Designing a minibinder against a Myceligenerans alpha/beta hydrolase

A surface that mixes oily side chains with charged ones poses a double problem. A binder gains by shielding the oily groups from water, but it pays for any polar group it buries without a partner. The site considered here, on an alpha/beta hydrolase family protein from Myceligenerans, is such a surface, with methionines and aromatic rings among arginines and aspartates.

The target sequence, possibly a single domain of the protein, is: MTSLLTVASAVISADGTTIAMDRTGPDDASSVVVVVDGVLAHRPPSTLALARRLATPGDAGPGEPIATVRYDRRGRGASGFTPPYAVAREIDDLTAVLDAAGPAALVGMSTGAFLALRAAVELGERVTAVVVHRPRYDVADGGLHVWRHLVAAVESCVAEDDPGAAVELFLDVVGMPPEYVAGMRRRPSWSDLERHALTIAHDGRLVIEAAGALRGAGTPVAQRVHVVDDDPDALAEAVRAVSRACAR

The starting binder, 68 residues long, is: GYKLLRKYSNGSMVISLLYDDDGKFYIKFADDDDDPDDFDEDNIYPLPPEMVEEMKDPVVLAGFYRLV

All structures and binding effects described here are computed predictions, not experimental findings. Each step makes a mutation in the best design so far, called the reference, and is judged against it.

Once p.Phe29Trp is made, the interaction with the target is predicted to be severely undermined. In the binder's third strand, Phe29 rests against the target's Tyr180, Gly183, Met184 and Arg187. The tryptophan variant cannot be placed reliably, so it has no contacts to inspect, but the larger ring may not fit this space. Phe29 stays.

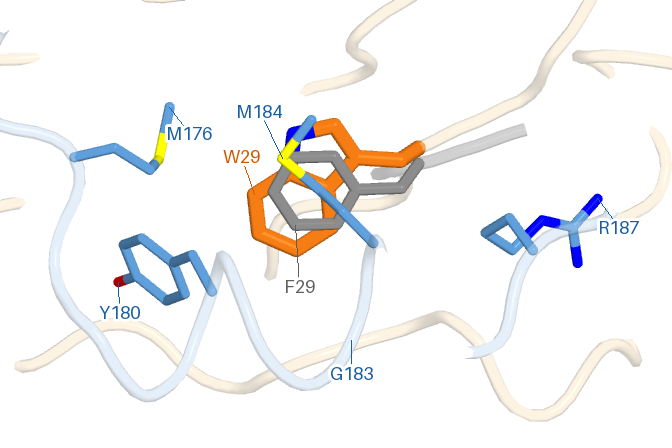
The p.Phe29Trp site with target Tyr180, Gly183, Met184 and Arg187, showing the old side chain in gray, the new in orange and target residues in blue. The close-ups each come from a single predicted structure, whose polar contacts are dashed; the text goes by what most predictions agree on, which may be fewer bonds.

The p.Met13Tyr variant is predicted to associate more readily than the reference. Met13, in the binder's second strand, touches target Met184, Arg187, Ser189, Trp190 and Leu193. Tyrosine keeps these neighbors and adds a hydrogen bond to the Met184 backbone. That bond may explain the gain, although the binder also shifts position. The mutation is carried forward.

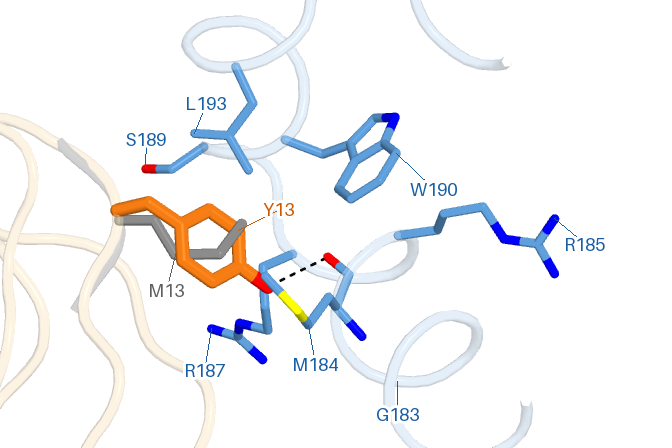
The p.Met13Tyr site among target Met184, Arg187, Ser189, Trp190 and Leu193.

Following p.Asp31Met, predicted binding is sharply reduced. Asp31, in the binder's third strand, forms a salt bridge with target Arg187, lies against Pro188 and Ser189, and hydrogen bonds to both the backbone and side chain of that serine. Methionine has no charge and accepts hydrogen bonds poorly, which probably explains why no convincing complex emerges. Asp31 is retained.

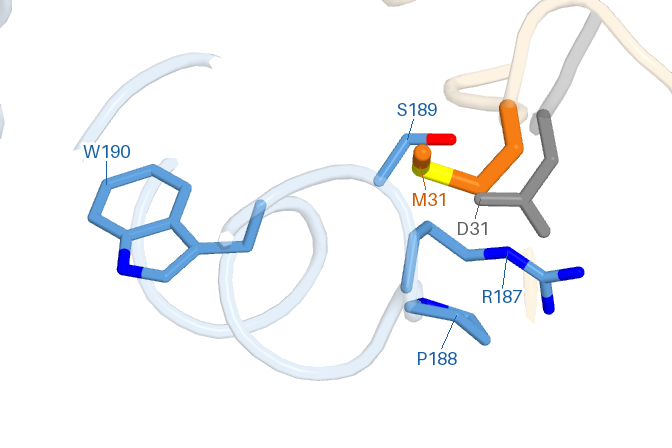
The p.Asp31Met variant laid onto the earlier design's pose, beside target Arg187, Pro188, Ser189 and Trp190.

Once p.Leu61Asn is made, the modelled interaction is strengthened. Leu61, in the binder's helix, has no lasting contact with the target. Asparagine settles against target Arg136, Tyr137 and Val174, and its backbone hydrogen bonds to Tyr137. The binder moves as well: its Ser12 gains hydrogen bonds to target Ser189 and Asp192, while its Asn10 loses one to Asp192. The benefit may therefore reflect both a polar side chain suited to this partly polar patch and the new seating. This variant becomes the reference.

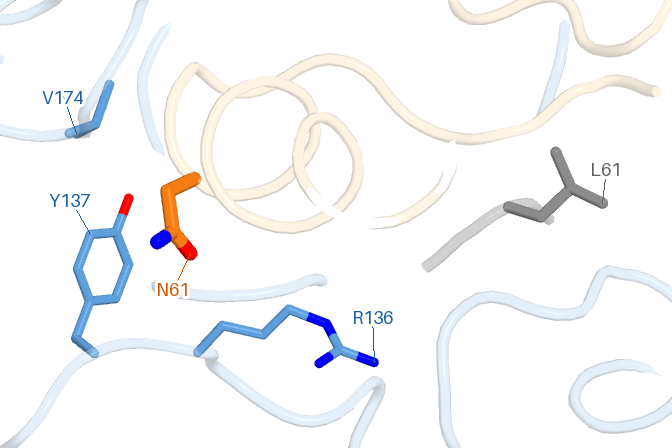
The p.Leu61Asn site with target Arg136, Tyr137 and Val174, the old binder laid onto the new pose.

The p.Tyr13Met variant, which restores the original residue, is expected to associate more readily than the reference. Methionine gives up the hydrogen bond to target Met184 and the contacts with Trp190 and Leu193, but still touches Met184, Arg187 and Ser189. Elsewhere, binder Phe29 regains contact with target Arg187, and binder Asp42 and Asn43 gain hydrogen bonds to target Arg186 and Arg187, respectively. The preference at position 13 seems to depend on context, perhaps on the seating that came with Asn61. The reference now carries Met13 and Asn61.

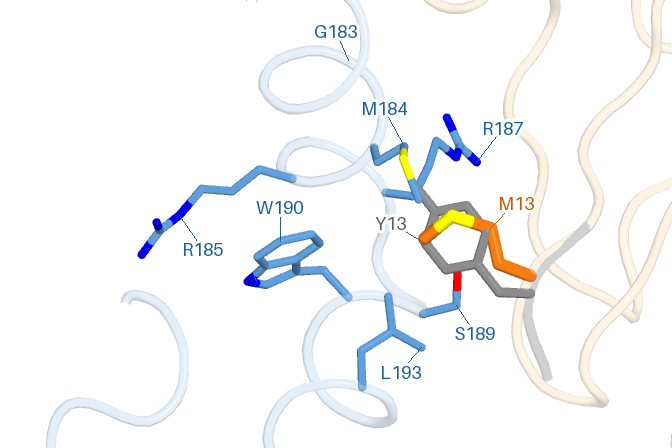
The p.Tyr13Met site among target Met184, Arg187, Ser189, Trp190 and Leu193.

Following p.Val60Ser, computed binding is greatly reduced. Val60, in the binder's helix, only grazes target Ser110, His133, Tyr137 and Asp230. Serine makes a backbone hydrogen bond to target Arg136, but the binder shifts, its Met55 leaving target Met176 and Pro177 and its Ser12 losing the bond to target Asp192. Valine may help position the helix despite its light contact, and it stays.

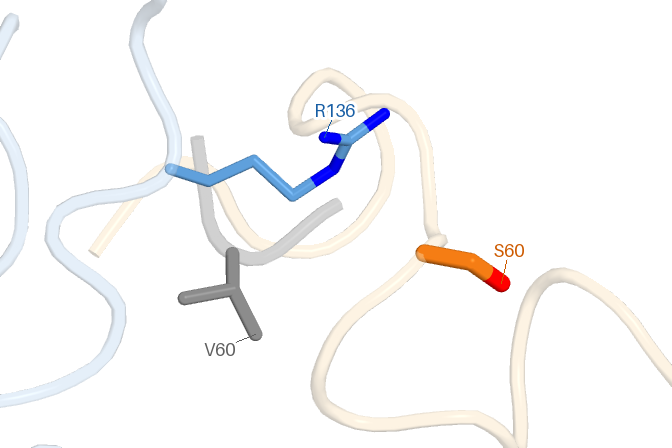
The p.Val60Ser site with target Arg136, the old binder laid onto the new pose.

Once p.Phe25Tyr is made, the predicted interaction is essentially preserved. Neither ring at this position in the binder's third strand touches the target consistently, so the added hydroxyl presumably has little to act on. The reference is unchanged.

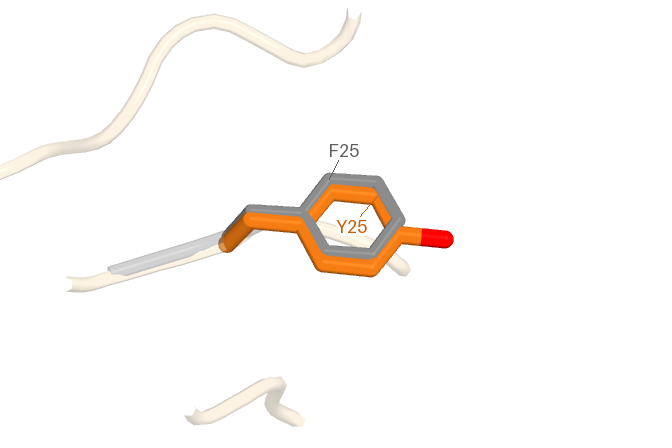
The p.Phe25Tyr site, with no target residue close enough to draw.

The p.Tyr45Gln variant is predicted to associate about as readily as the reference. Tyr45, in the binder's fourth strand, lies against target Tyr180 and Gly183 and hydrogen bonds to Arg186. Glutamine still touches Tyr180 and bonds instead to the backbone of target Glu179. One polar contact may simply substitute for another. Tyr45 is kept.

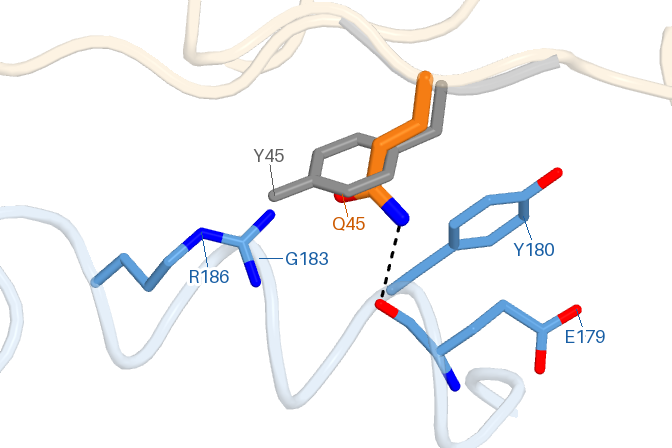
The p.Tyr45Gln site with target Glu179, Tyr180, Gly183 and Arg186.

Following p.Asp31Tyr, predicted binding is reduced. Tyrosine still rests on target Pro188 and Ser189, but the salt bridge to Arg187 and the hydrogen bonds to Ser189 disappear. Together with the methionine result, this suggests that bulk cannot replace a small carboxylate matched to these partners. The binder keeps Asp31.

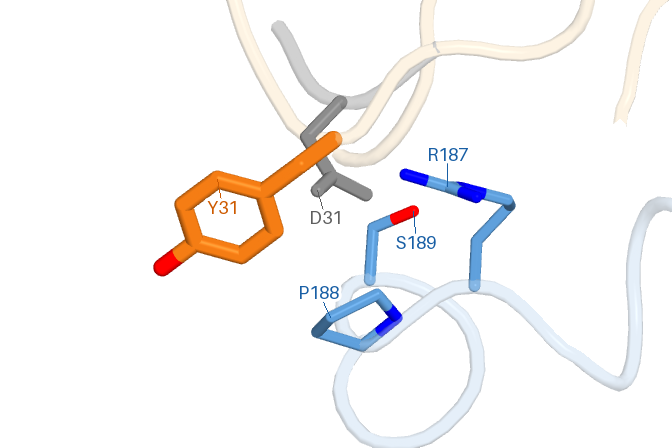
The p.Asp31Tyr site with target Arg187, Pro188 and Ser189.

Once p.Tyr65Phe is made, the modelled interaction is badly undermined. Tyr65, in the binder's fifth strand, hydrogen bonds to the backbone of target Gly38 and nestles among Ala41, Pro44, Thr47 and Met109. Phenylalanine, lacking only the hydroxyl, loses that bond and touches just Met109 and Ser110 of the target. The hydroxyl likely holds the ring in place, so that bonding and packing support each other. Tyr65 stays.

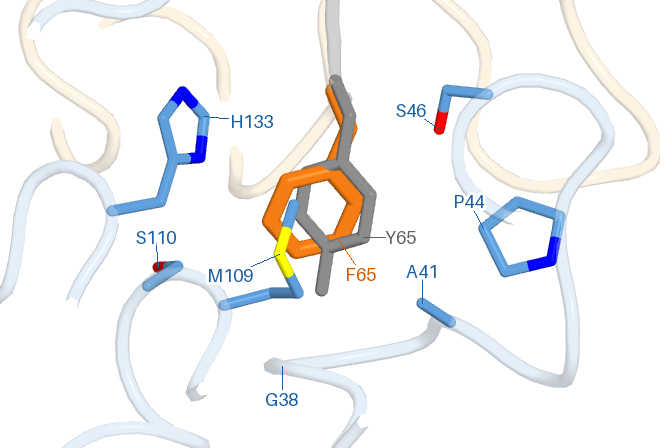
The p.Tyr65Phe site with target Gly38, Ala41, Pro44, Met109 and Ser110.

The p.Asn10Gln variant is expected to associate far less readily than the reference. Asn10, in a binder loop, sits against target Ala41 and shares a backbone-to-backbone hydrogen bond with His42. With glutamine, no trustworthy bound arrangement is found. The amide group is the same, so the extra methylene may be hard to accommodate where the backbones meet, or may alter the loop's shape. Asn10 is retained.

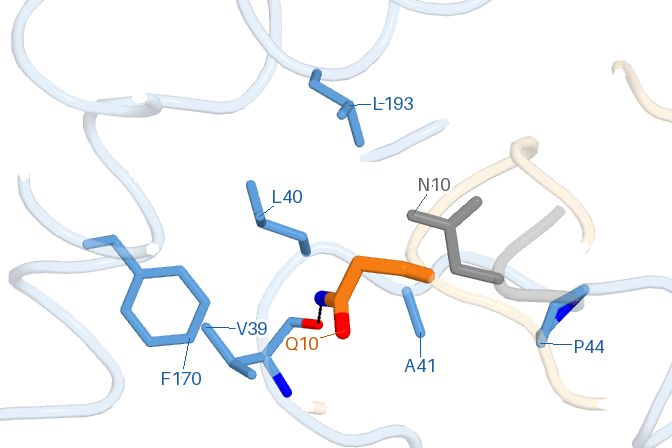
The p.Asn10Gln site with target Val39, Leu40, Ala41 and Pro44.

Following p.Met13Ser, computed binding falls steeply. Serine loses methionine's contacts with target Met184, Arg187 and Ser189 and touches only Leu193, while the binder shifts. Both methionine and tyrosine reach across this patch, so serine is probably too short to fill it. Met13 stays.

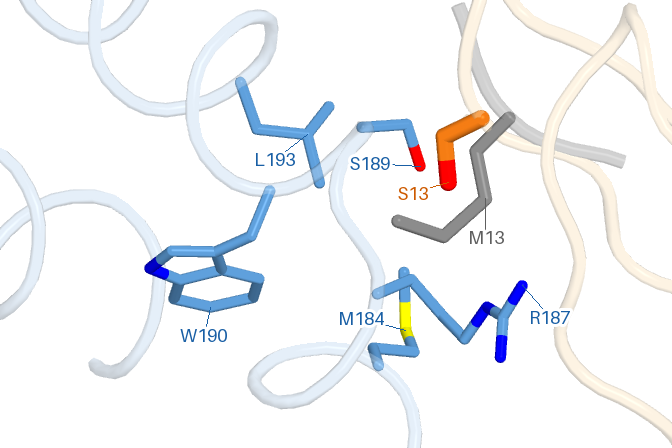
The p.Met13Ser site with target Met184, Arg187, Ser189 and Leu193.

Once p.Tyr45Glu is made, the predicted interaction remains about that of the reference. Glutamate keeps the contact with target Tyr180, loses the one with Gly183, and replaces the hydrogen bond to Arg186 with a salt bridge. A new charge pair need not bring a gain, since its attraction may be offset by the cost of shedding water. The mutation is not adopted.

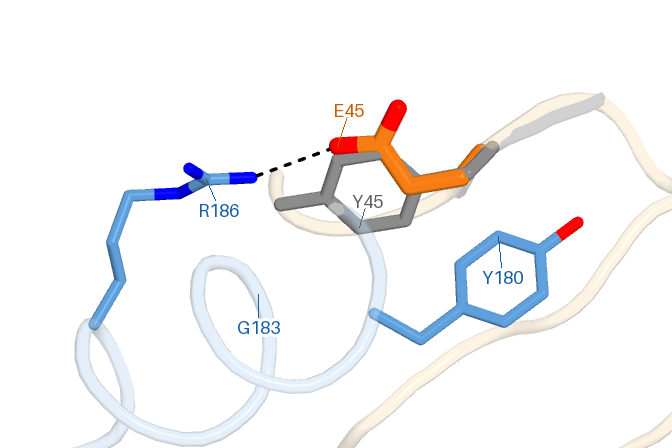
The p.Tyr45Glu site with target Tyr180, Gly183 and Arg186.

The p.Gly1Met variant is modelled as associating about as readily as the reference. Neither residue at the binder's amino terminus holds a contact with the target. The hydrogen bonds from binder Asp42 and Asn43 to target Arg186 and Arg187 drop away, which suggests that they contribute little. Gly1 remains.

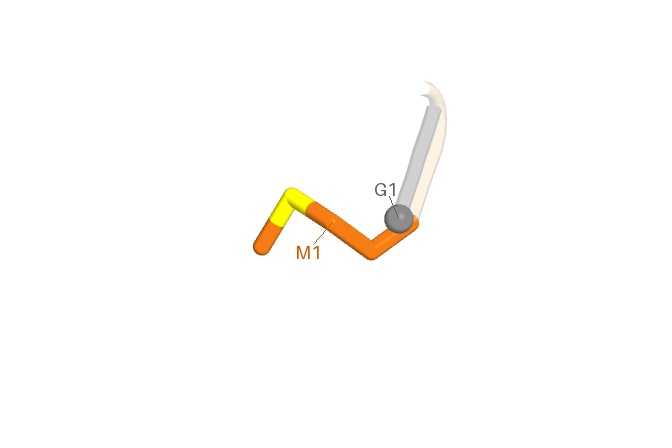
The p.Gly1Met site, with no target residue near enough to show.

Following p.Ser12Leu, predicted binding is essentially unaltered. Ser12, in a binder loop, hydrogen bonds to target His42 and Asp192. Leucine instead leans on those residues and Leu193, and its backbone bonds to target Ser189. Added packing plausibly balances the lost side-chain bonds. The reference keeps Ser12.

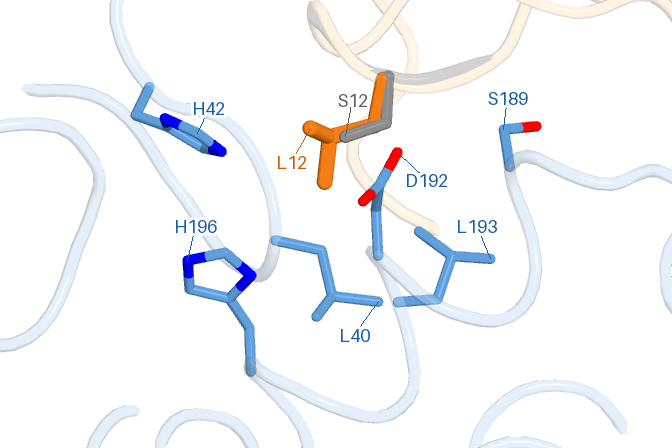
The p.Ser12Leu site with target His42, Ser189, Asp192 and Leu193.

The best design overall is the reference set in the fifth step, which is predicted to bind far better than the starting binder. Because position 13 returns to methionine, its only net mutation is p.Leu61Asn.

Its sequence is: GYKLLRKYSNGSMVISLLYDDDGKFYIKFADDDDDPDDFDEDNIYPLPPEMVEEMKDPVVNAGFYRLV

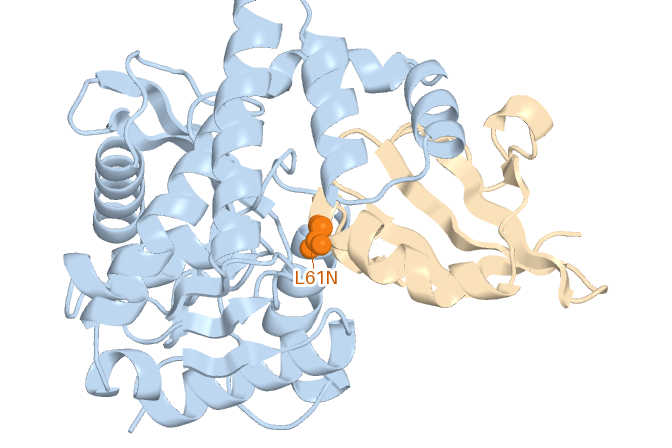
The whole final complex, with the target in pale blue, the binder in pale orange and the p.Leu61Asn side chain as orange spheres.

For this target, the predictions favor closely fitted packing combined with well-placed polar groups. Against the target stretch from Tyr180 to Ser189, they favor a binder with phenylalanine at 29, aspartate at 31 and a long side chain at 13, preferably methionine once Asn61 is present. Against the target loop from Gly38 to Pro44, they favor binder Asn10 and Tyr65 with its hydroxyl. In the binder's helix, they favor valine at 60 and asparagine at 61, the latter meeting target Arg136 and Tyr137.

Binder positions 1, 12, 25 and 45 tolerate the replacements tried, without a predicted gain. The changes the predictions argue against are enlarging the ring at 29, lengthening the amide at 10, replacing the carboxylate at 31, removing the hydroxyl at 65, and shrinking 13 or 60 to serine.